Substitutions in a minibinder against KhpA

The target was the bacterial RNA-binding protein KhpA.

Target sequence: MKDFVEYAVRALVDLPDEVSVEETVGEHEMAYRVKVHPTDLGKVIGRQGRTIQSLRGLLSGAAARQGKRGALELIEPPEGVPSGNGIAAS

Starting binder sequence: SNYTIVPEPGLSEEELIRLHREYSKKIVELLKEMEKYVERSKKSKAIRKRNSEFISVAKKIFAEFLKQYVIDVAFVKDFHNFLMAAYNKMKSQ

Structure prediction before any mutation:
């Protein structure tokens, strides 16, 4: 599943080299932490969240077939939103 | 072996089977269309390779799903919707 998530997210964004996916597989869960360039967040989310919801649905279905709960977190790192001049973007 | 039918509110088992089959056909056709598009595109070698690798992995995932004898309309709708989003992005860049 990690390869699918990586290639899927890279297919959606303008800066594919900034995509990283961390997979954590436990006894009862499969978790994916996805980072993209901040300008690409909207492209992964999609209109009304439909794209990321579809990806989460696919992961949930795949994890369930292994008897596990699937989760995907799209990381919105503070690094992608500068705060050096006193503007809080959190 | 036995089919597992994932229920969905407001849909009969007959409708679930029909929609699952219909979306599965759309997914297969869409994957073929995406392959043809990437093969004919003028995009960089790196972009074409990345897109081809995505399509290859997507085909593997869908083929593995089909082997499980599961009727799951939500899953095939999500798969189709995601493939459409990826395809639209491929065509815009």
């Amino acid at each position: 599943m990690k390869d699918f998530v990586e290639y899927a997210v890279r297919a959606l964004v303008d800066l594919p080299d900034e995509v990283s996916v961390e997979e954590t597989v436990g006894e009862h869960e499969m978790a994916y932490r996805v980072k993209v360039h901040p300008t690409d967040l909207g492209k992964v989310i999609g209109r009304q969240g439909r794209t990321i919801q579809s990806l989460r649905g696919l992961l949930s279905g795949a994890a369930a077939r292994q008897g596990k709960r699937g989760a995907l977190e799209l990381i919105e790192p503070p690094e992608g939103v500068p705060s050096g001049n006193g503007i809080a973007a959190s | 072996s036995n089919y597992t039918i994932v229920p969905e509110p407001g849909l009969s088992e007959e409708e679930l089977i029909r929609l699952h089959r219909e979306y599965s056909k759309k997914i297969v056709e869409l994957l073929k269309e995406m392959e043809k598009y990437v093969e004919r595109s003028k995009k960089s070698k790196a972009i074409r390779k990345r897109n081809s690798e995505f399509i290859s992995v997507a085909k593997k995932i869908f083929a593995e799903f089909l082997k499980q004898y599961v009727i799951d309309v939500a899953f095939v709708k999500d798969f189709h919707n995601f493939l459409m989003a990826a395809y639209n992005k491929m065509k815009s860049q």

All structures and binding effects described here were predicted by a model, and experiments might show something different.

The first step made the substitution Ile61Gln in helix 2 of the binder and gave a large predicted gain over the starting design. Isoleucine had rested against the target's Phe4, and glutamine kept that contact while also reaching Met1. A polar tip may have suited the area around the target's N-terminus better than a purely hydrophobic side chain. Gln61 was carried forward.

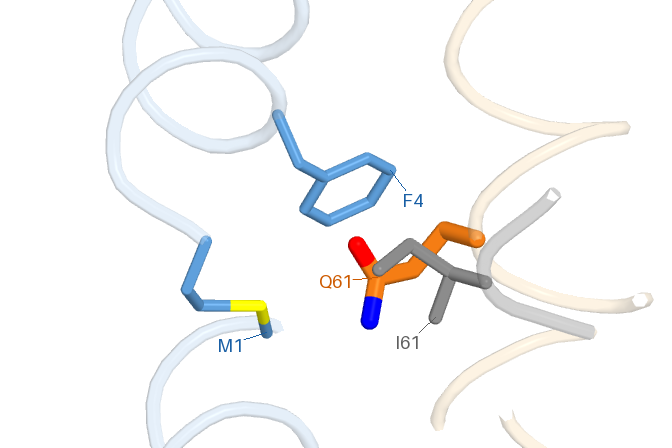
Ile61Gln beside target Met1 and Phe4, with the old side chain in gray, the new one in orange and target residues in blue. In every panel, a dashed line is a polar contact in that particular model; the description keeps to bonds found in a majority of the models.

Lys89Leu, in binder helix 3, scored far below the best design so far. Leucine still touched the target's Leu12 but could not replace the salt bridge from lysine to Asp14. Leaving that carboxylate without its polar partner was the likely cost, and new hydrogen bonds from binder Arg50 and Gln93 to the target backbone did not make up for it. Lys89 stayed.

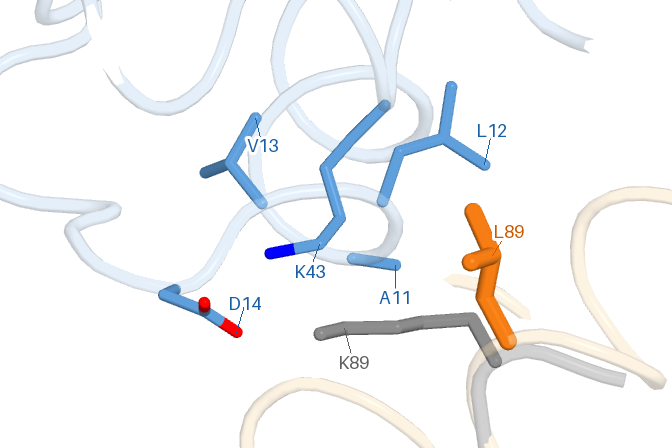
Lys89Leu with target Ala11, Leu12, Val13, Asp14 and Lys43.

Ala86Val, also in helix 3, made a better predicted binder. Alanine had only grazed the target's Leu12, whereas valine, with its extra methyl groups, sat against it and probably filled a small hydrophobic gap. Elsewhere, binder Ala58 met target Phe4, and binder Asp78 eased away from target Ser54. Val86 was kept.

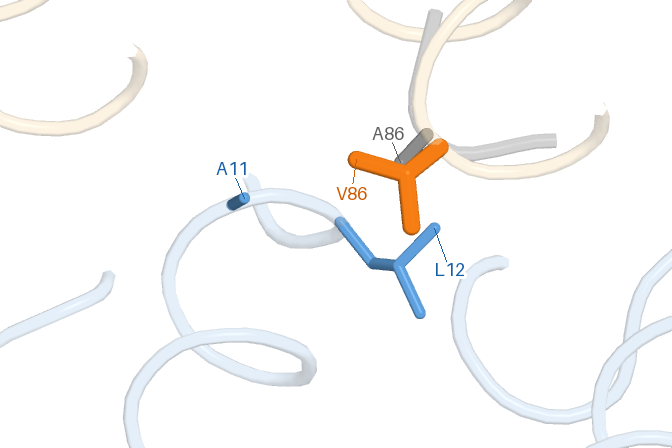
Ala86Val next to target Ala11 and Leu12.

In helix 2, Val57Gly brought a large predicted loss. Valine had lain against the target's Asp3, Phe4 and Tyr7, while glycine hardly reached even Phe4, and the neighboring binder Ala58 lost its own contact with that ring. Removing the side chain probably left the aromatic patch poorly covered, and the flexibility of glycine may also have loosened the helix. The substitution was dropped.

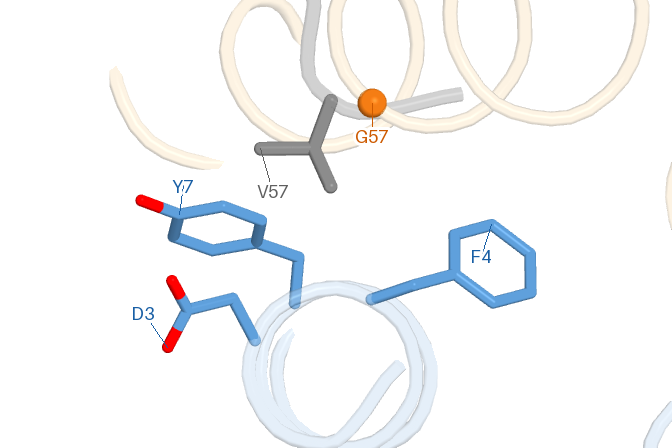
Val57Gly opposite target Asp3, Phe4 and Tyr7.

Further along helix 2, Phe65Tyr was expected to enhance affinity. Both rings leaned on the target's Arg65, although a backbone hydrogen bond to that residue disappeared with the change. Binder Asp72 gained a salt bridge with Arg65, and binder Asp78 settled back against target Ser54. The benefit may therefore have come from these surrounding adjustments more than from the added hydroxyl itself. Tyr65 joined the best design so far.

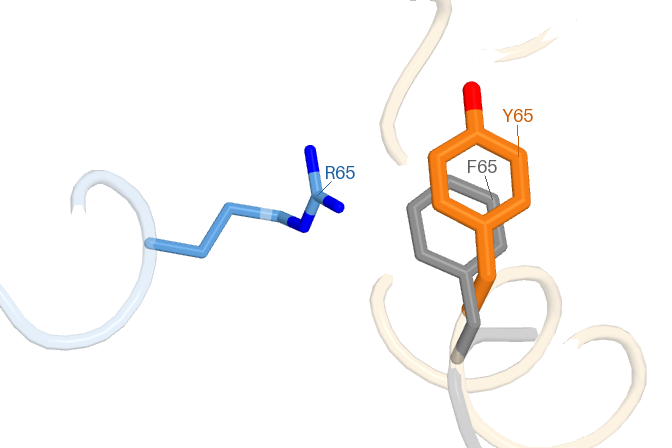
Phe65Tyr alongside target Arg65.

The next step, Gln61Ile, restored the starting residue at that position and produced a poorer predicted binder. Isoleucine held on to the target's Phe4 but gave up Met1. This mirrored the first step and suggested that the reach and polarity of glutamine still helped with Val86 and Tyr65 in the binder. Gln61 remained.

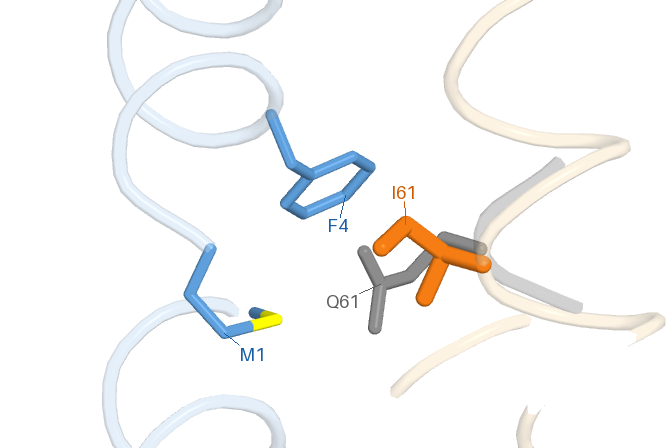
Gln61Ile with target Met1 and Phe4.

Val57Tyr scored below the best design so far and was set aside. Tyrosine touched the target's Phe4 and Tyr7, as valine did in this design, and extended to Asp3 as well. The contacts alone did not explain the loss, though a bulky ring may have fitted awkwardly where the binder helix ran close to the target's own aromatic side chains.

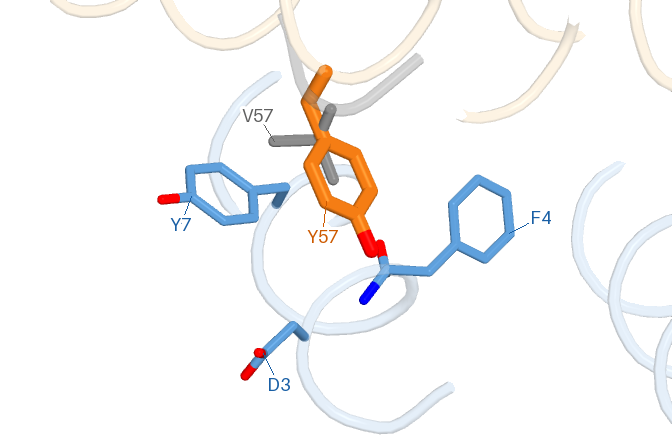
Val57Tyr facing target Asp3, Phe4 and Tyr7.

Phe82Tyr, in helix 3, left predicted binding about the same. Phenylalanine had sat between the target's helices, among Phe4, Ala8, Leu12, Thr51, Ser54, Leu55 and Leu58. Tyrosine added a hydrogen bond to the backbone of Ala8 but no longer met Phe4 or Leu58, so the polar gain and the hydrophobic losses may have canceled out. It was not adopted.

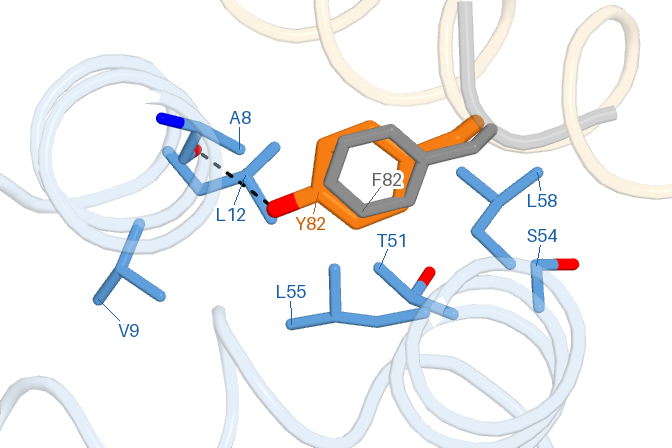
Phe82Tyr among target Ala8, Val9, Leu12, Thr51, Ser54, Leu55 and Leu58.

With Val57Ala, the binder scored level with the best design so far. Alanine still reached the target's Phe4 and Tyr7. Taken with the glycine and tyrosine variants, this suggested that the position needed a compact side chain and that a methyl group was enough, perhaps helped by the strong helical preference of alanine. Val57 was left in place.

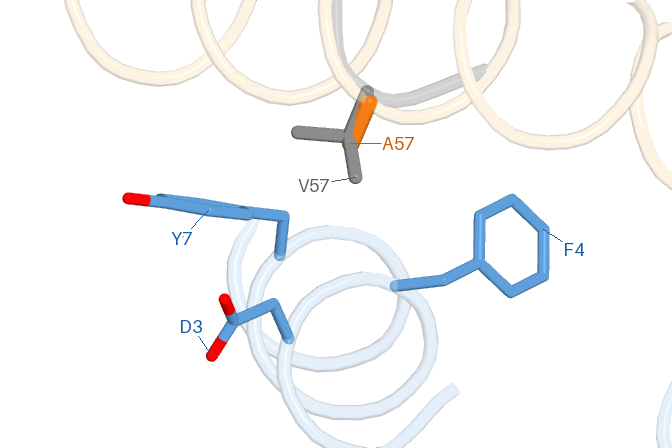
Val57Ala beside target Asp3, Phe4 and Tyr7.

Lys89Gln gave neither a predicted gain nor a loss. The salt bridge to the target's Asp14 was gone, but glutamine stayed against Leu12 and formed a hydrogen bond to its backbone. Since leucine, which could offer no such bond, had fared much worse, a polar interaction here seemed to matter more than a positive charge. The binder retained Lys89.

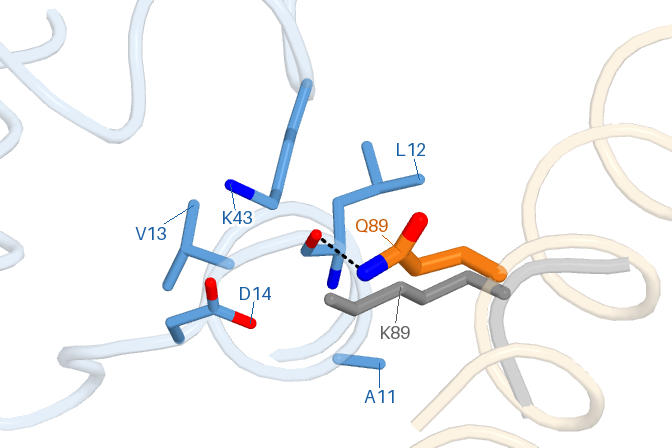
Lys89Gln near target Ala11, Leu12, Val13, Asp14 and Lys43.

Val86Trp was expected to reduce affinity sharply. Tryptophan spread beyond the target's Leu12 to Ala8 and Thr51 and hydrogen-bonded to the Ala8 backbone. However, binder Lys89 lost its salt bridge with target Asp14, and binder Ala85 and Arg50 lost touch with target Thr51 and Arg10, respectively. The large indole appeared to win its contacts at the expense of others, and it was rejected.

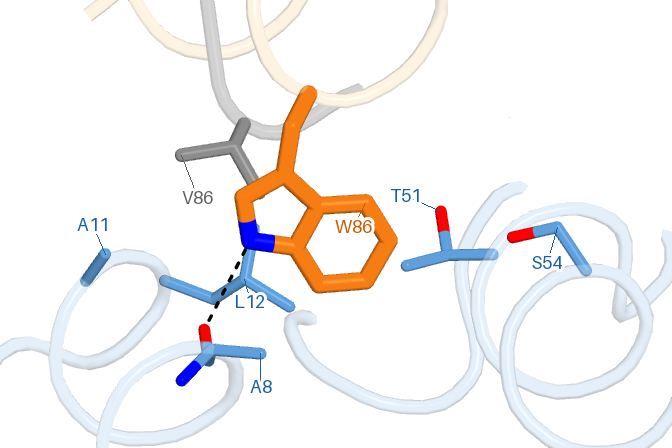
Val86Trp with target Ala8, Ala11, Leu12, Thr51 and Ser54.

Earlier in helix 3, Phe75Met led to a predicted loss. Phenylalanine had covered the target's Leu58, Gly61 and Arg65. Methionine kept Leu58 and Gly61 but missed Arg65, and binder Tyr65 also came away from that arginine. A flat ring probably suited the shallow surface over a helical glycine better than a thin, flexible chain did. Phe75 stayed.

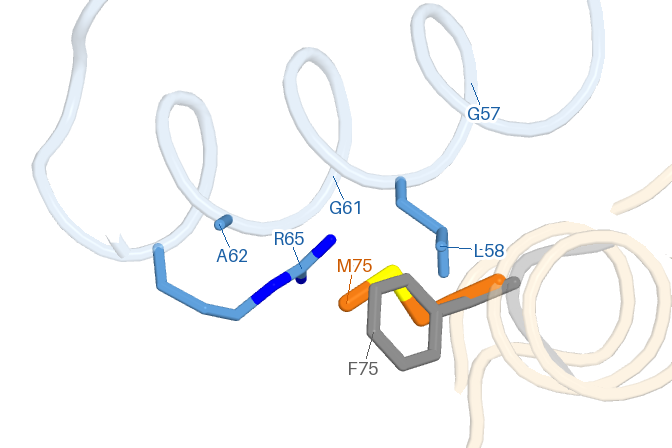
Phe75Met over target Gly57, Leu58, Gly61, Ala62 and Arg65.

Val86Asp made a much poorer predicted binder and was discarded. Aspartate touched the target's Leu12 just as valine had, but it placed a charge against a hydrophobic side chain, where shedding water would be costly. Binder Gln68 also lost its packing against target Arg65. Because aspartate and valine are similar in size, the result pointed to a need for nonpolar character here.

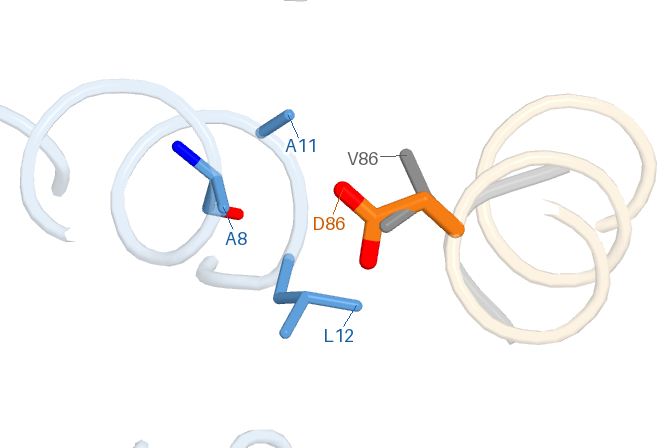
Val86Asp next to target Ala8, Ala11 and Leu12.

Phe82Val scored above the best design so far. Valine kept the target's Phe4, Ser54 and Leu55 while giving up Ala8, Leu12, Thr51 and Leu58. Elsewhere, binder Ala58 regained target Phe4, binder Gln61 hydrogen-bonded to the backbone of target Met1, and binder Phe75 also reached Met1. A smaller residue may have let the helices seat more closely than either aromatic ring had allowed. Val82 was carried forward.

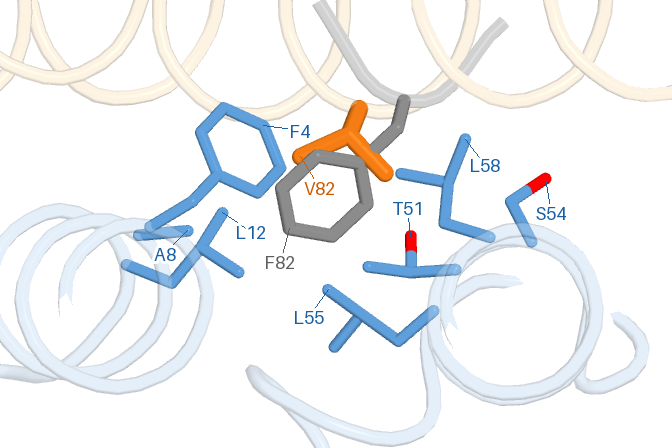
Phe82Val among target Phe4, Ala8, Leu12, Thr51, Ser54, Leu55 and Leu58.

After Lys89Tyr, expected affinity was essentially unchanged. Tyrosine lay against the target's Ala11, Leu12, Val13 and Lys43, and it replaced the salt bridge with hydrogen bonds to the Asp14 side chain and the backbone of Val13 and Asp14. As with glutamine, hydrogen bonding seemed able to stand in for the charge pair, but the wider footprint brought no advantage. Lys89 was kept.

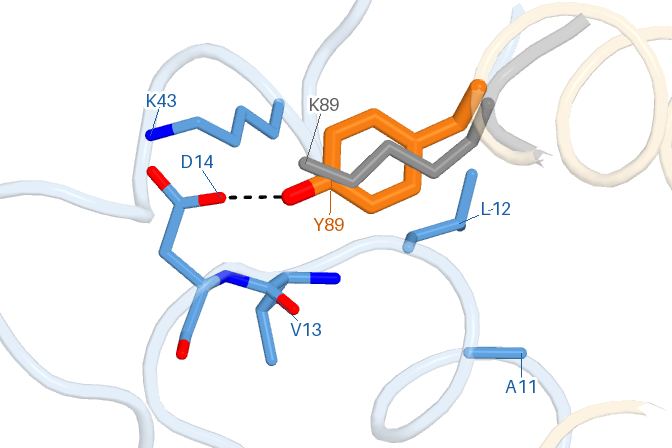
Lys89Tyr alongside target Ala11, Leu12, Val13, Asp14 and Lys43.

Asp78Thr, in helix 3, was expected to reduce affinity. Threonine preserved contact with the target's Ser54 and Leu58 and added Gly57, but the hydrogen bond from aspartate to Ser54 was lost, along with that from binder Asn81 to the same serine. This small polar network was probably worth more than the extra packing. Asp78 remained.

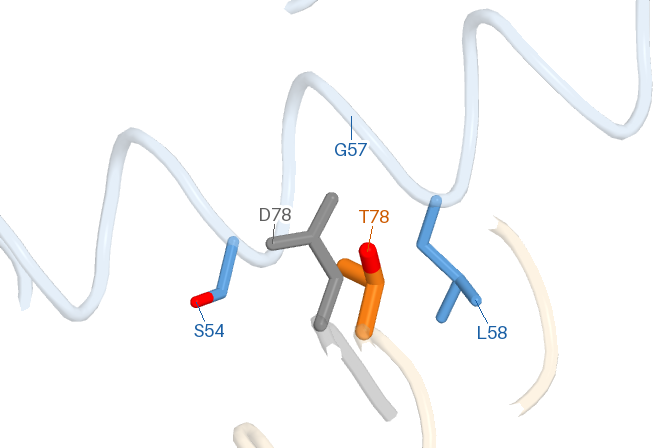
Asp78Thr opposite target Ser54, Gly57 and Leu58.

In helix 2, Asn51Asp scored about even with the best design so far. Asparagine had made no lasting contact with the target, and aspartate only brushed its Ala11. Binder Arg50 and Lys89 picked up hydrogen bonds to the target backbone around Val13, with no evident benefit. The position seemed peripheral, and the substitution was not taken up.

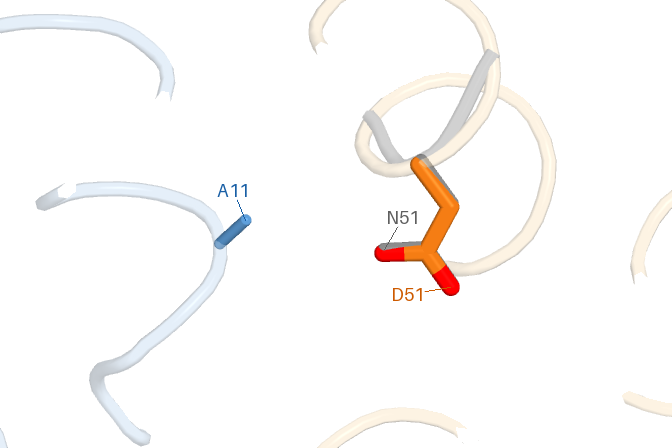
Asn51Asp near target Ala11.

Gln61Glu yielded a comparable predicted binder. Like glutamine, glutamate rested on the target's Met1 and Phe4 and hydrogen-bonded to the Met1 backbone. The two side chains have nearly the same shape, so length and a polar end appeared to count for more than charge. Gln61 stayed in the design.

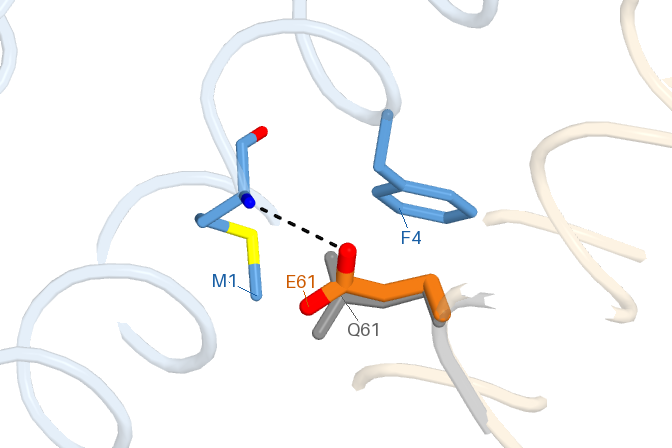
Gln61Glu beside target Met1 and Phe4.

Arg50Ala, in helix 2, made no appreciable difference to predicted binding. Arginine had leaned on the target's Pro16, whereas alanine had no consistent partner, and binder Lys89 gained a hydrogen bond to the backbone of target Val13. The proline contact at the rim of the interface was probably minor or easily compensated. Arg50 was retained.

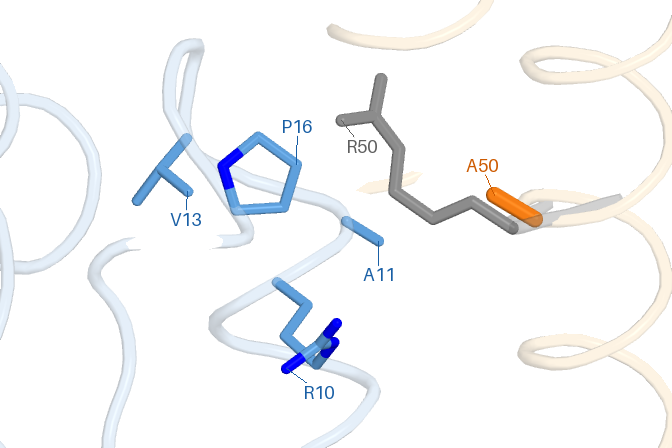
Arg50Ala with target Arg10, Ala11, Val13 and Pro16.

The best design overall combined Ile61Gln, Phe65Tyr, Phe82Val and Ala86Val. It was a far better predicted binder than the starting design, and its interface was modeled with confidence.

Final binder sequence: SNYTIVPEPGLSEEELIRLHREYSKKIVELLKEMEKYVERSKKSKAIRKRNSEFISVAKKQFAEYLKQYVIDVAFVKDFHNVLMAVYNKMKSQ

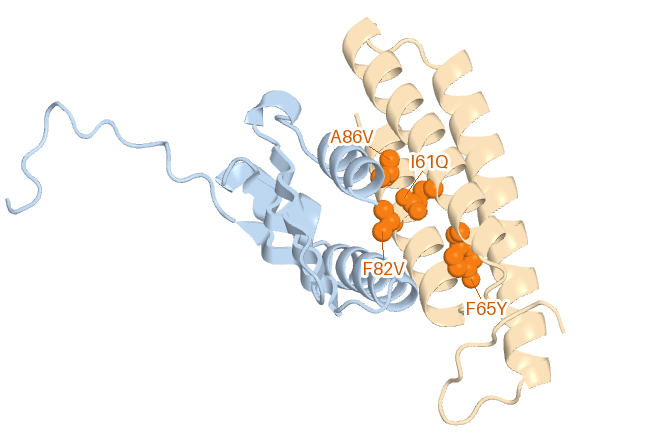
The final complex, with the target in pale blue, the binder in pale orange and the side chains that differ from the start as orange spheres.

Overall, the predictions favored a binder that covered the hydrophobic face of KhpA, around Phe4, Tyr7, Leu12, Leu55 and Leu58, with compact nonpolar side chains at the center. That meant valine or alanine at binder position 57 and valine at positions 82 and 86. A ring was preferred to methionine at position 75, next to target Leu58 and Arg65, and tyrosine was preferred to phenylalanine at position 65. Binder Phe54 and Phe79 also lay on the hydrophobic face, although neither was varied.

Around that center, the predictions favored polar partners: glutamine or glutamate at binder position 61 for target Met1, aspartate at 78 for target Ser54, and lysine, glutamine or tyrosine at 89 for the target stretch from Leu12 to Asp14. Binder positions 50 and 51 tolerated the substitutions tried. The predictions weighed against glycine or tyrosine at 57, tryptophan or aspartate at 86, threonine at 78, and purely hydrophobic side chains at 61 and 89. Extra contacts from a larger side chain were no assurance of a predicted gain, particularly when other binder residues lost theirs.